Mutational analysis of a minibinder against a Burkholderiales DUF4404 domain-containing protein

Target sequence: MDATELKTLLQRLKNELESGQPVAPELKALLQDLDRDIQQALEAQPSPAGNEKAPSEDEASLNARAQAIEARFSTDHPYLASTLRDVLDTLGKMGI

Starting binder sequence: SLSFRRLASDLSDADLERIARDVADLASSEEFRSGGGSEAVRAFRAALREFRRILRDPSASARRKRRALRNVILKFILALIHAA

Predicted starting complex, target first:
């Protein structure tokens, strides 16, 4: 797993989100939930003193959102959830 | 496997900087630049500056450098979501 693969996945995610196709209201709500989960992960303190929220817990929450998107709305955005899952998996494998 | 875990933990400062440069290149697209006044784009740019500061800090641990890069990538994803 290398940084070139991560760039490719991020480019694909960008393309999916910038497609300009109409977004079903339920998919929009799931994307807003993902936004909140990402902001919560960004606010978690990475403390070496042992109060640190585990990165795998934040990743699992984000991955669960991607799976919910895939399960409900694959017709209008068939690759968004799988691409988001691949990005999050790649970050975990790189230790980020 | 242990091999893949060892490879992930071997990321150098140069590897981290290259990843950040790749993300910055993606963020220089016309669509992303058109949103350049948005709070999400400004937050991404601030995270990129903070990562570069941490990368230059000789007291920063490898873990702290990785966390700073993670913040860059997550804020990039946020900027994409807000633009959608």
């Amino acid at each position: 797993m290398d940084a070139t693969e991560l760039k490719t996945l991020l480019q694909r995610l960008k393309n999916e989100l910038e497609s300009g196709q109409p977004v079903a209201p339920e998919l929009k709500a799931l994307l807003q939930d993902l936004d909140r989960d990402i902001q919560q992960a960004l606010e978690a303190q990475p403390s070496p003193a042992g109060n640190e929220k585990a990165p795998s817990e934040d990743e699992a929450s984000l991955n669960a959102r991607a799976q919910a998107i895939e399960a409900r709305f694959s017709t209008d955005h068939p690759y968004l959830a799988s691409t988001l899952r691949d990005v999050l998996d790649t970050l975990g494998k790189m230790g980020i | 496997s242990l091999s893949f875990r060892r490879l992930a933990s071997d990321l150098s400062d140069a590897d981290l900087e290259r990843i950040a440069r790749d993300v910055a290149d993606l963020a220089s697209s016309e669509e992303f630049r058109s949103g350049g006044g948005s709070e999400a784009v400004r937050a991404f740019r601030a995270a990129l500056r903070e990562f570069r500061r941490i990368l230059r800090d000789p007291s920063a641990s490898a873990r702290r450098k990785r966390r700073a890069l993670r913040n860059v990538i997550l804020k990039f994803i946020l900027a994409l979501i807000h633009a959608a």

The site was a largely helical surface of the target, a DUF4404 domain-containing protein from Burkholderiales. It combined hydrophobic residues, including Leu10, Leu13, Leu17, Leu91, Met94 and Ile96, with charged ones such as Lys7, Lys14, Glu18 and Asp35. The 84-residue starting binder met this surface mainly through its first and fourth helices. All structures and binding effects described here were computed, and would need to be confirmed by experiment. Each variant was made from, and compared with, the best design up to that point, termed the reference.

With Ile77 to Phe and Leu78 to Tyr, both in the fourth helix, the reference was predicted to remain by far the better binder. Ile77 had rested against target Leu13, and Leu78 against target Asp35 and Ile38. The variant could not be placed reliably on the target. Adjacent aromatic rings may have crowded this face of the helix, although neither mutation was tested alone.

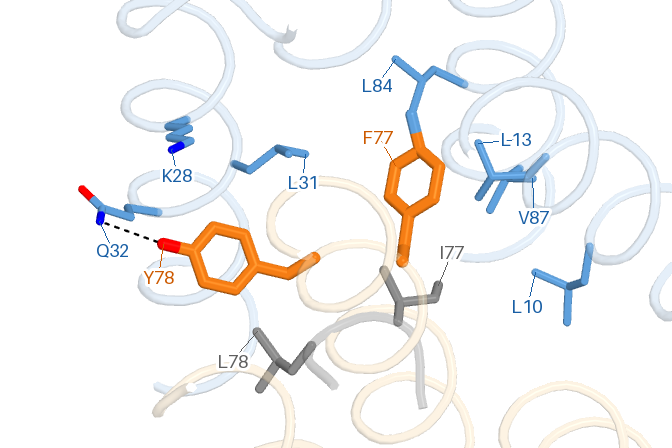
Ile77 to Phe and Leu78 to Tyr, with old side chains in gray, new ones in orange, and target residues including Leu10, Leu13, Leu31 and Gln32 in blue. In every panel, a dashed line is a polar contact in that particular model; the discussion ignores those that don't recur across predictions.

With the reference as the baseline, Ser9 to Gly and His82 to Met greatly raised predicted affinity. His82, near the end of the fourth helix, had hydrogen-bonded to target Asp35. Met82 instead lay against target Lys28 and Gln32, with a backbone hydrogen bond to Lys28, while Gly9, in the N-terminal loop, only grazed target Met94. The binder shifted, so that Lys75 formed a salt bridge with target Asp35 and Ile77 reached target Leu10 and Leu84. In exchange, Arg70, Asn71 and Leu74 lost contact with target Asp58, Leu42 and Ile38, respectively. Flexible, nonpolar methionine may have suited the aliphatic stems of the target's lysine and glutamine, but a looser loop could also have contributed. Both mutations were carried forward.

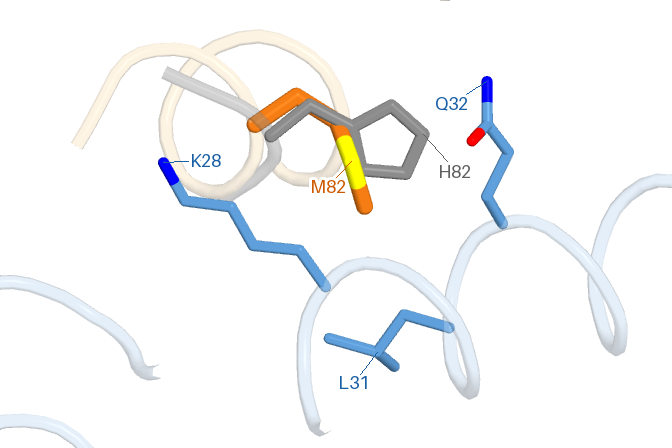
His82 to Met beside target Lys28, Leu31 and Gln32, with the old binder superposed on the new pose.

The variant carrying Glu30 to His and Asn71 to Arg registered essentially no change from the reference in predicted binding. In the second helix, where Glu30 had made no lasting contact, His30 touched target Lys14 and hydrogen-bonded to target Glu18. Arg71, like the asparagine before it, had no stable partner. Binder Glu31 was no longer close to target Glu18, but Leu69 lost its contact with target Ile96. These changes may have offset each other, and the reference was retained.

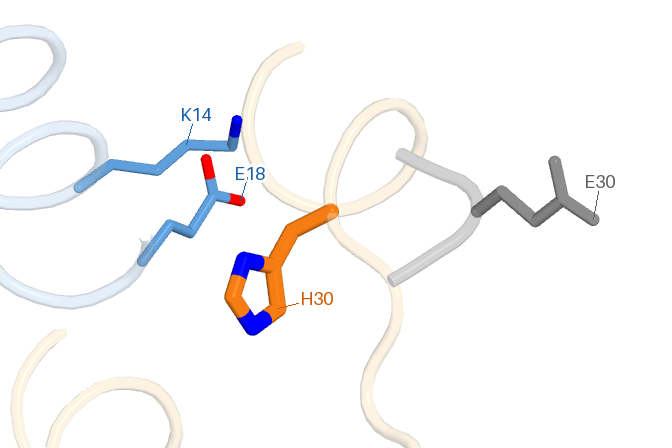
Glu30 to His beside target Lys14 and Glu18, with the old binder superposed on the new pose.

The binder was next changed by Leu26 to Lys and Arg70 to Lys. What followed was a severe impairment of predicted binding, with no dependable model of the complex. Leu26, in the first helix, had covered target Leu10 and Gln11, and Arg70, in the fourth, had lain along target Ile96. Placing a charge against the target's leucine was a plausible cost, though it could not be separated from the loss of the arginine. Neither mutation was kept.

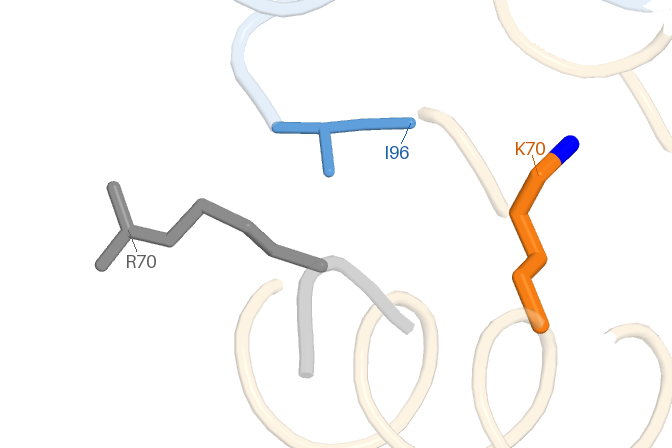
Arg70 to Lys beside target Ile96, with the variant superposed on the earlier pose.

By the model's reckoning, the Ser29 to His and Lys75 to Asp variant was a much weaker binder than the reference, and it was discarded. His29, in the loop after the first helix, made fuller contact with target Lys14 than the serine had. Asp75, however, replaced the salt bridge to target Asp35 with a close approach of negative charges, a likely source of repulsion.

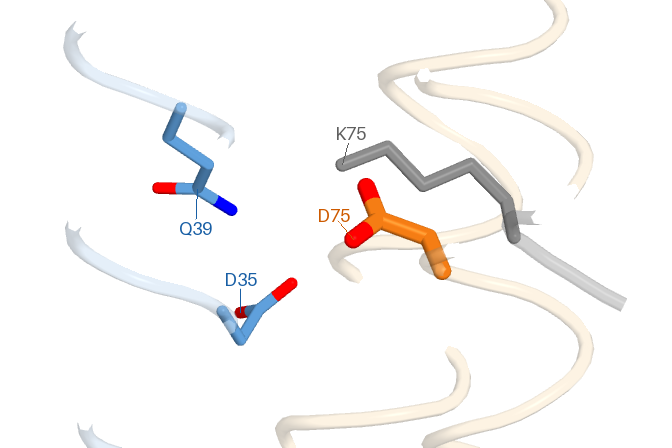
Lys75 to Asp beside target Asp35 and Gln39.

The computed outcome of Asn71 to Gln and Lys75 to Asp for engagement of the target was a loss, so the reference stood. Gln71 merely brushed target Gln39, and Asp75 again faced target Asp35. The decline was smaller than in the preceding variant, but its recurrence with a different companion mutation implicated the charge reversal.

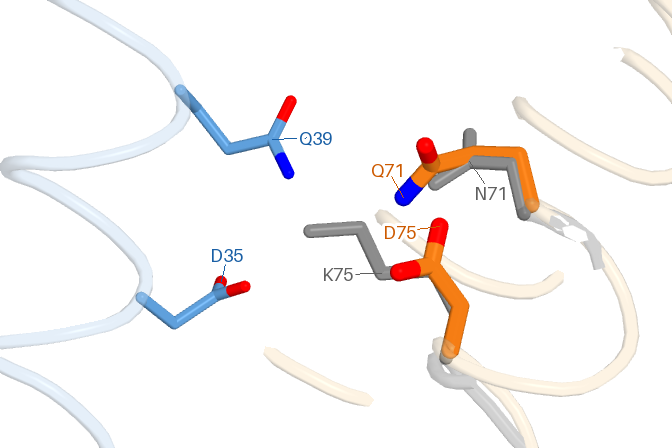
Lys75 to Asp and Asn71 to Gln beside target Asp35 and Gln39.

With Glu39 to Asp and Ile54 to Val, the variant was expected to roughly match the reference as a binder. Both mutations shortened side chains of the third helix without changing their character, and neither position engaged the target consistently before or after. Binder Lys75 gained a contact with target Gln39 to no evident benefit, and the mutations were not adopted.

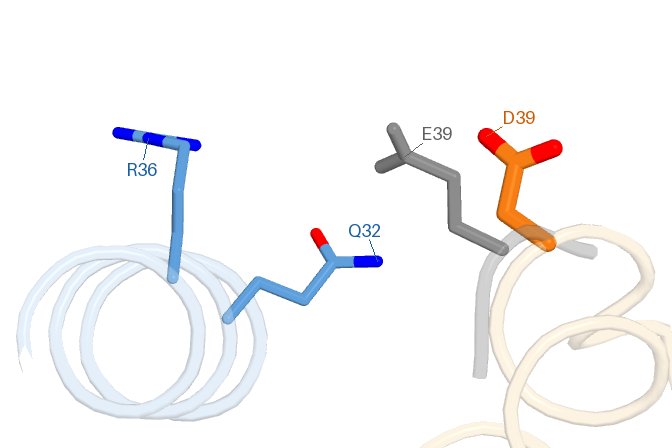
Glu39 to Asp, shown with target Gln32 and Arg36.

Relative to the reference, Leu74 to Glu and Lys75 to Arg, in the fourth helix, raised predicted affinity. Leu74 had only skimmed target Leu88, and Glu74 made no persistent contact. Arg75 preserved the salt bridge with target Asp35, and Arg70 gained a hydrogen bond to the backbone of target Ile96. Arginine's broad guanidinium group may have paired better with the carboxylate, while the leucine had little packing to lose, but their contributions were not resolved. This variant became the reference.

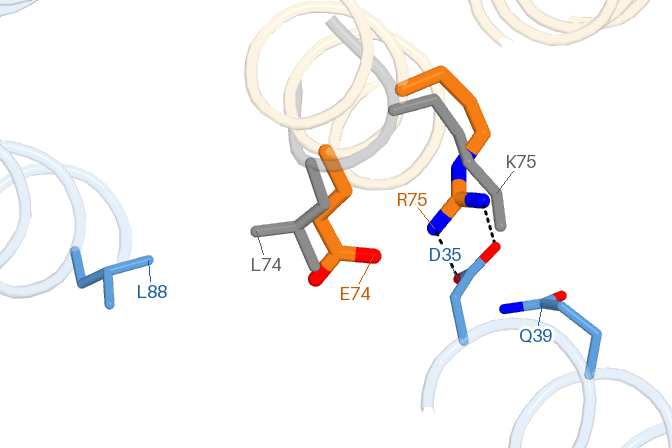
Lys75 to Arg and Leu74 to Glu, shown with target Asp35, Gln39 and Leu88.

Leu11 to Tyr with Ile81 to Glu registered as a large regression in modelled binding and was rejected. Leu11, in the N-terminal loop, had contacted target Met94 and Ile96, and Ile81, in the fourth helix, had nestled among target Leu17, Val23 and Leu31. No trustworthy bound arrangement emerged. Burying a carboxylate in that hydrophobic cluster would probably be costly, and the larger tyrosine might also have fitted poorly.

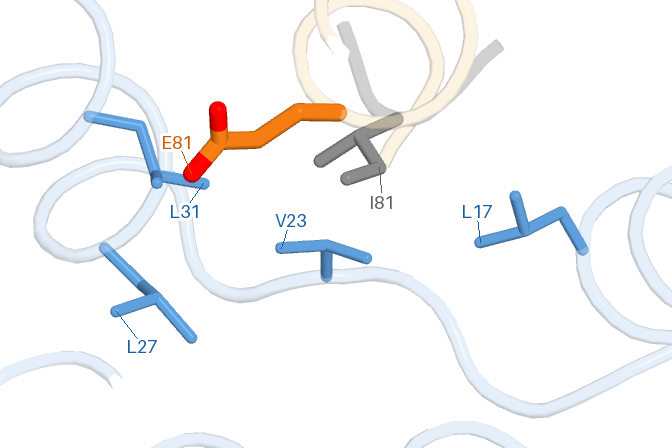
Ile81 to Glu among target Leu17, Val23, Leu27 and Leu31, with the variant superposed on the earlier pose.

The binder was then altered by Val23 to Leu and Met82 to Tyr. Predicted binding was strongly impaired, and the reference was kept. Binder Val23, in the first helix, had made marginal contact with target Leu10, whereas Met82 had fitted against target Lys28, Leu31 and Gln32. Added bulk at either position might have disturbed the fit, but the variant's placement was too uncertain to show how.

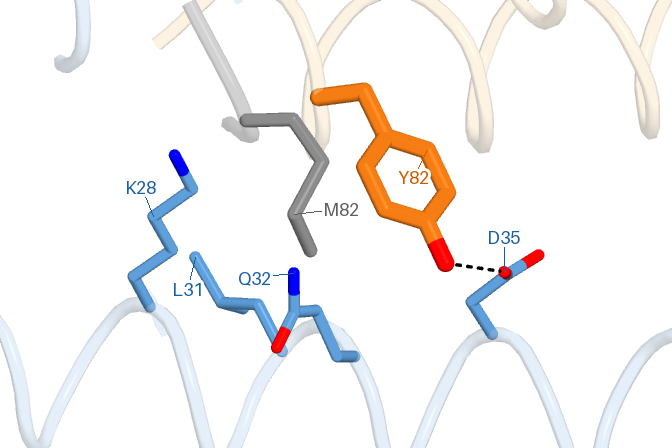
Met82 to Tyr beside target Lys28, Leu31, Gln32 and Asp35.

According to the model, the Ala8 to Thr and Arg70 to Leu variant bound far more weakly than the reference. It lacked a well-defined pose and was dropped. Ala8, in the loop, had no regular target partner in the reference, whereas Arg70 both lay against target Ile96 and hydrogen-bonded to its backbone. A leucine side chain could not donate such a bond. Together with the earlier lysine variant, this suggested a preference for arginine, although each carried a second mutation.

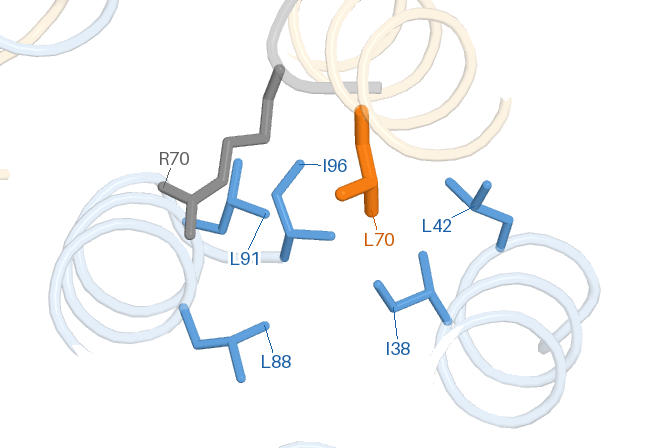
Arg70 to Leu, shown with target Ile38, Leu42, Leu88, Leu91 and Ile96.

The predicted outcome of Ser34 to Gly and Ala83 to Ser for target engagement was no appreciable change. Position 34, in the second helix, stayed out of steady contact, and position 83, in the fourth, touched target Lys28 only lightly with either side chain. Both appeared peripheral, and the reference was unchanged.

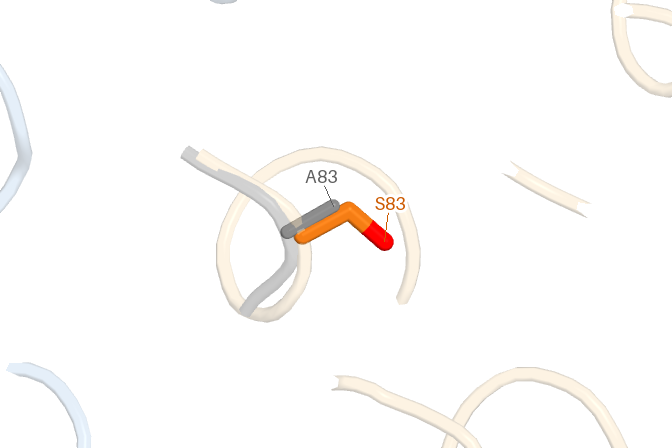
Ala83 to Ser, with no target residue near enough to be drawn.

Against the same baseline, Leu26 to Gly and Arg63 to Met sharply lowered predicted affinity and were not retained. Position 63, in the fourth helix, had no stable target contact in either form. Gly26 gave up the packing against target Leu10 and Gln11, and the binder moved: Asp22 lost its salt bridge with target Lys7, and Ile81 parted from target Val23 and Leu31. Leu26 thus appeared to anchor the wider interface, though glycine may also have destabilized the first helix.

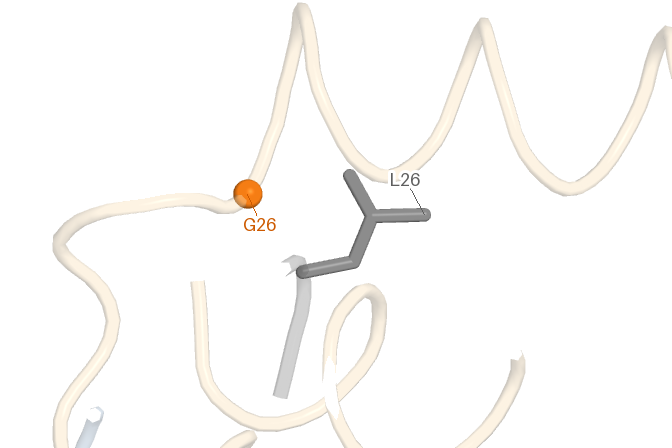
Leu26 to Gly, with the old binder superposed on the new pose and no target residue near enough to be drawn.

Glu31 to Asp with Leu78 to Phe registered no real change in computed binding, and the reference remained. Asp31, in the second helix, no longer packed against target Glu18 but stayed near its like charge. Phe78 extended the leucine's contact with target Asp35 to target Leu31 and Gln32, without a net advantage for the variant.

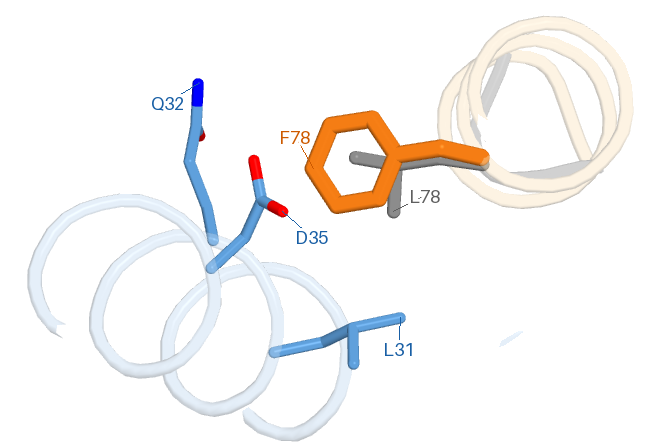
Leu78 to Phe beside target Leu31, Gln32 and Asp35.

Another variant combined Asp10 to Asn with Leu78 to Phe. There was no net effect on predicted binding, and neither mutation was carried forward. Loop position 10 had no lasting contact before or after. Phe78 again reached target Leu31, Gln32 and Asp35, while Ile81 lost its contact with target Leu31, suggesting that the ring redistributed packing more than it added any.

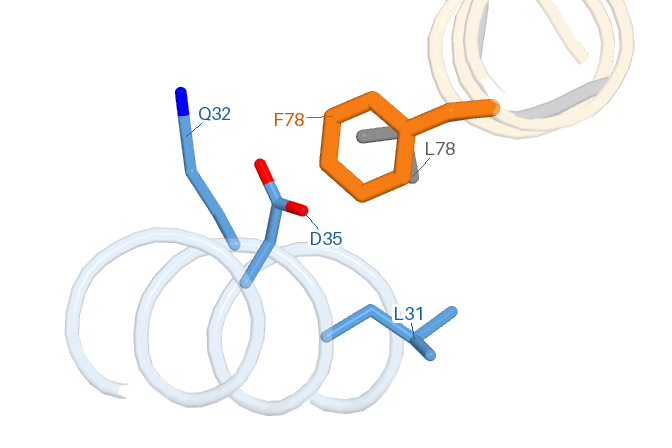
Leu78 to Phe, shown with target Leu31, Gln32 and Asp35.

As modelled, the Leu7 to Tyr and Asp22 to Gln variant was a much weaker binder than the reference and was set aside. Leu7, in the loop, had leaned on target Asp2, and Asp22, in the first helix, had paired with target Lys7. Neutral glutamine could not sustain that salt bridge, a possible cause, but without a credible model of the complex the tyrosine could not be excluded.

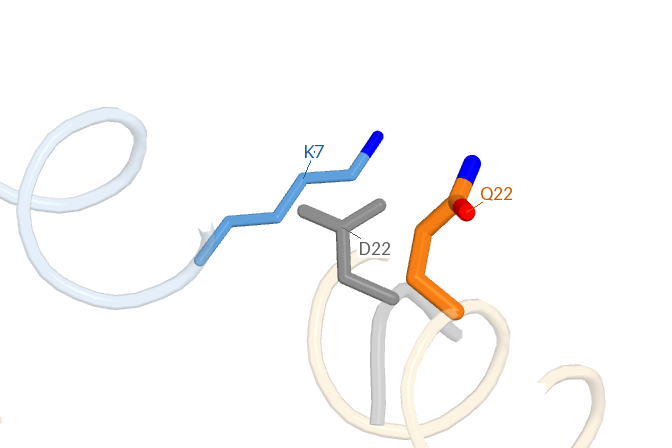
Asp22 to Gln beside target Lys7, with the variant superposed on the earlier pose.

The expected outcome of Arg6 to Gln and Leu11 to Val for binding was little or no change, leaving the reference in place. Loop position 6 held no steady contact in either form. Val11 lost the leucine's contact with target Ile96 and only just reached target Met94, while Ala84 gained a main-chain hydrogen bond with target Val23. Either the loop packing was dispensable or the new bond compensated for it.

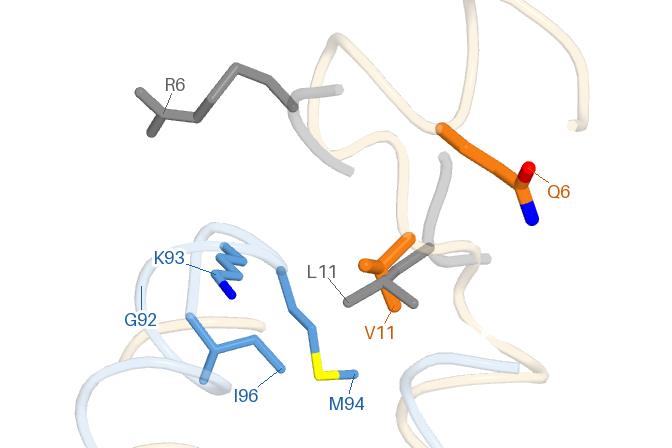
Leu11 to Val and Arg6 to Gln, shown with target Gly92, Lys93, Met94 and Ile96.

The best design overall carried Ser9 to Gly, Leu74 to Glu, Lys75 to Arg and His82 to Met. It was predicted to bind far better than the starting design, and its interface was modelled with confidence.

Final binder sequence: SLSFRRLAGDLSDADLERIARDVADLASSEEFRSGGGSEAVRAFRAALREFRRILRDPSASARRKRRALRNVIERFILALIMAA

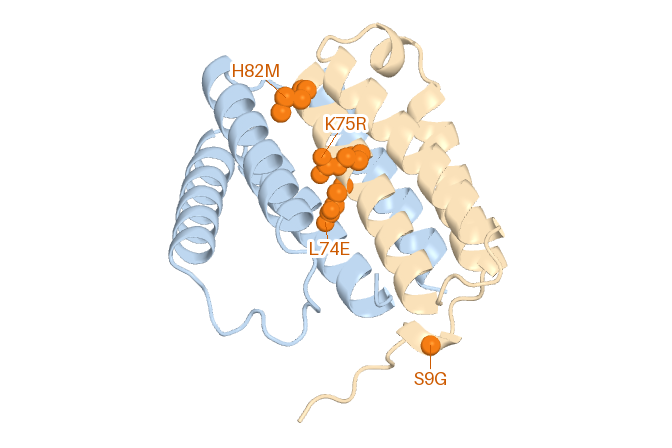
The final complex, with the target in pale blue, the binder in pale orange and the side chains that differ from the start as orange spheres.

Taken together, the predictions favored a binder with a hydrophobic face on its fourth helix, where Ile73, Phe76, Ile77, Leu80 and Ile81 covered target Leu10, Leu13, Leu17, Val23, Leu31, Leu84 and Leu91. A flexible Met82 extended this face to target Lys28 and Gln32, and from the first helix, nonpolar Ile19 and Leu26 covered target Met94 and Leu10, respectively. Around this core, the favored design had an acid at position 22 for target Lys7, a base at 75 for target Asp35, and arginine at 70 for the backbone of target Ile96.

The predictions disfavored variants with an acid at binder position 75 or 81, lysine or glycine at 26, or a replacement for Asp22 or Arg70, as well as those with aromatic rings at 7, 11, 77 or 82. Phenylalanine at 78, valine at 11 and the small peripheral changes at 6, 10, 34, 39, 54 and 83 were tolerated without predicted gain. Because mutations were always made in pairs, these preferences for individual positions remained inferences.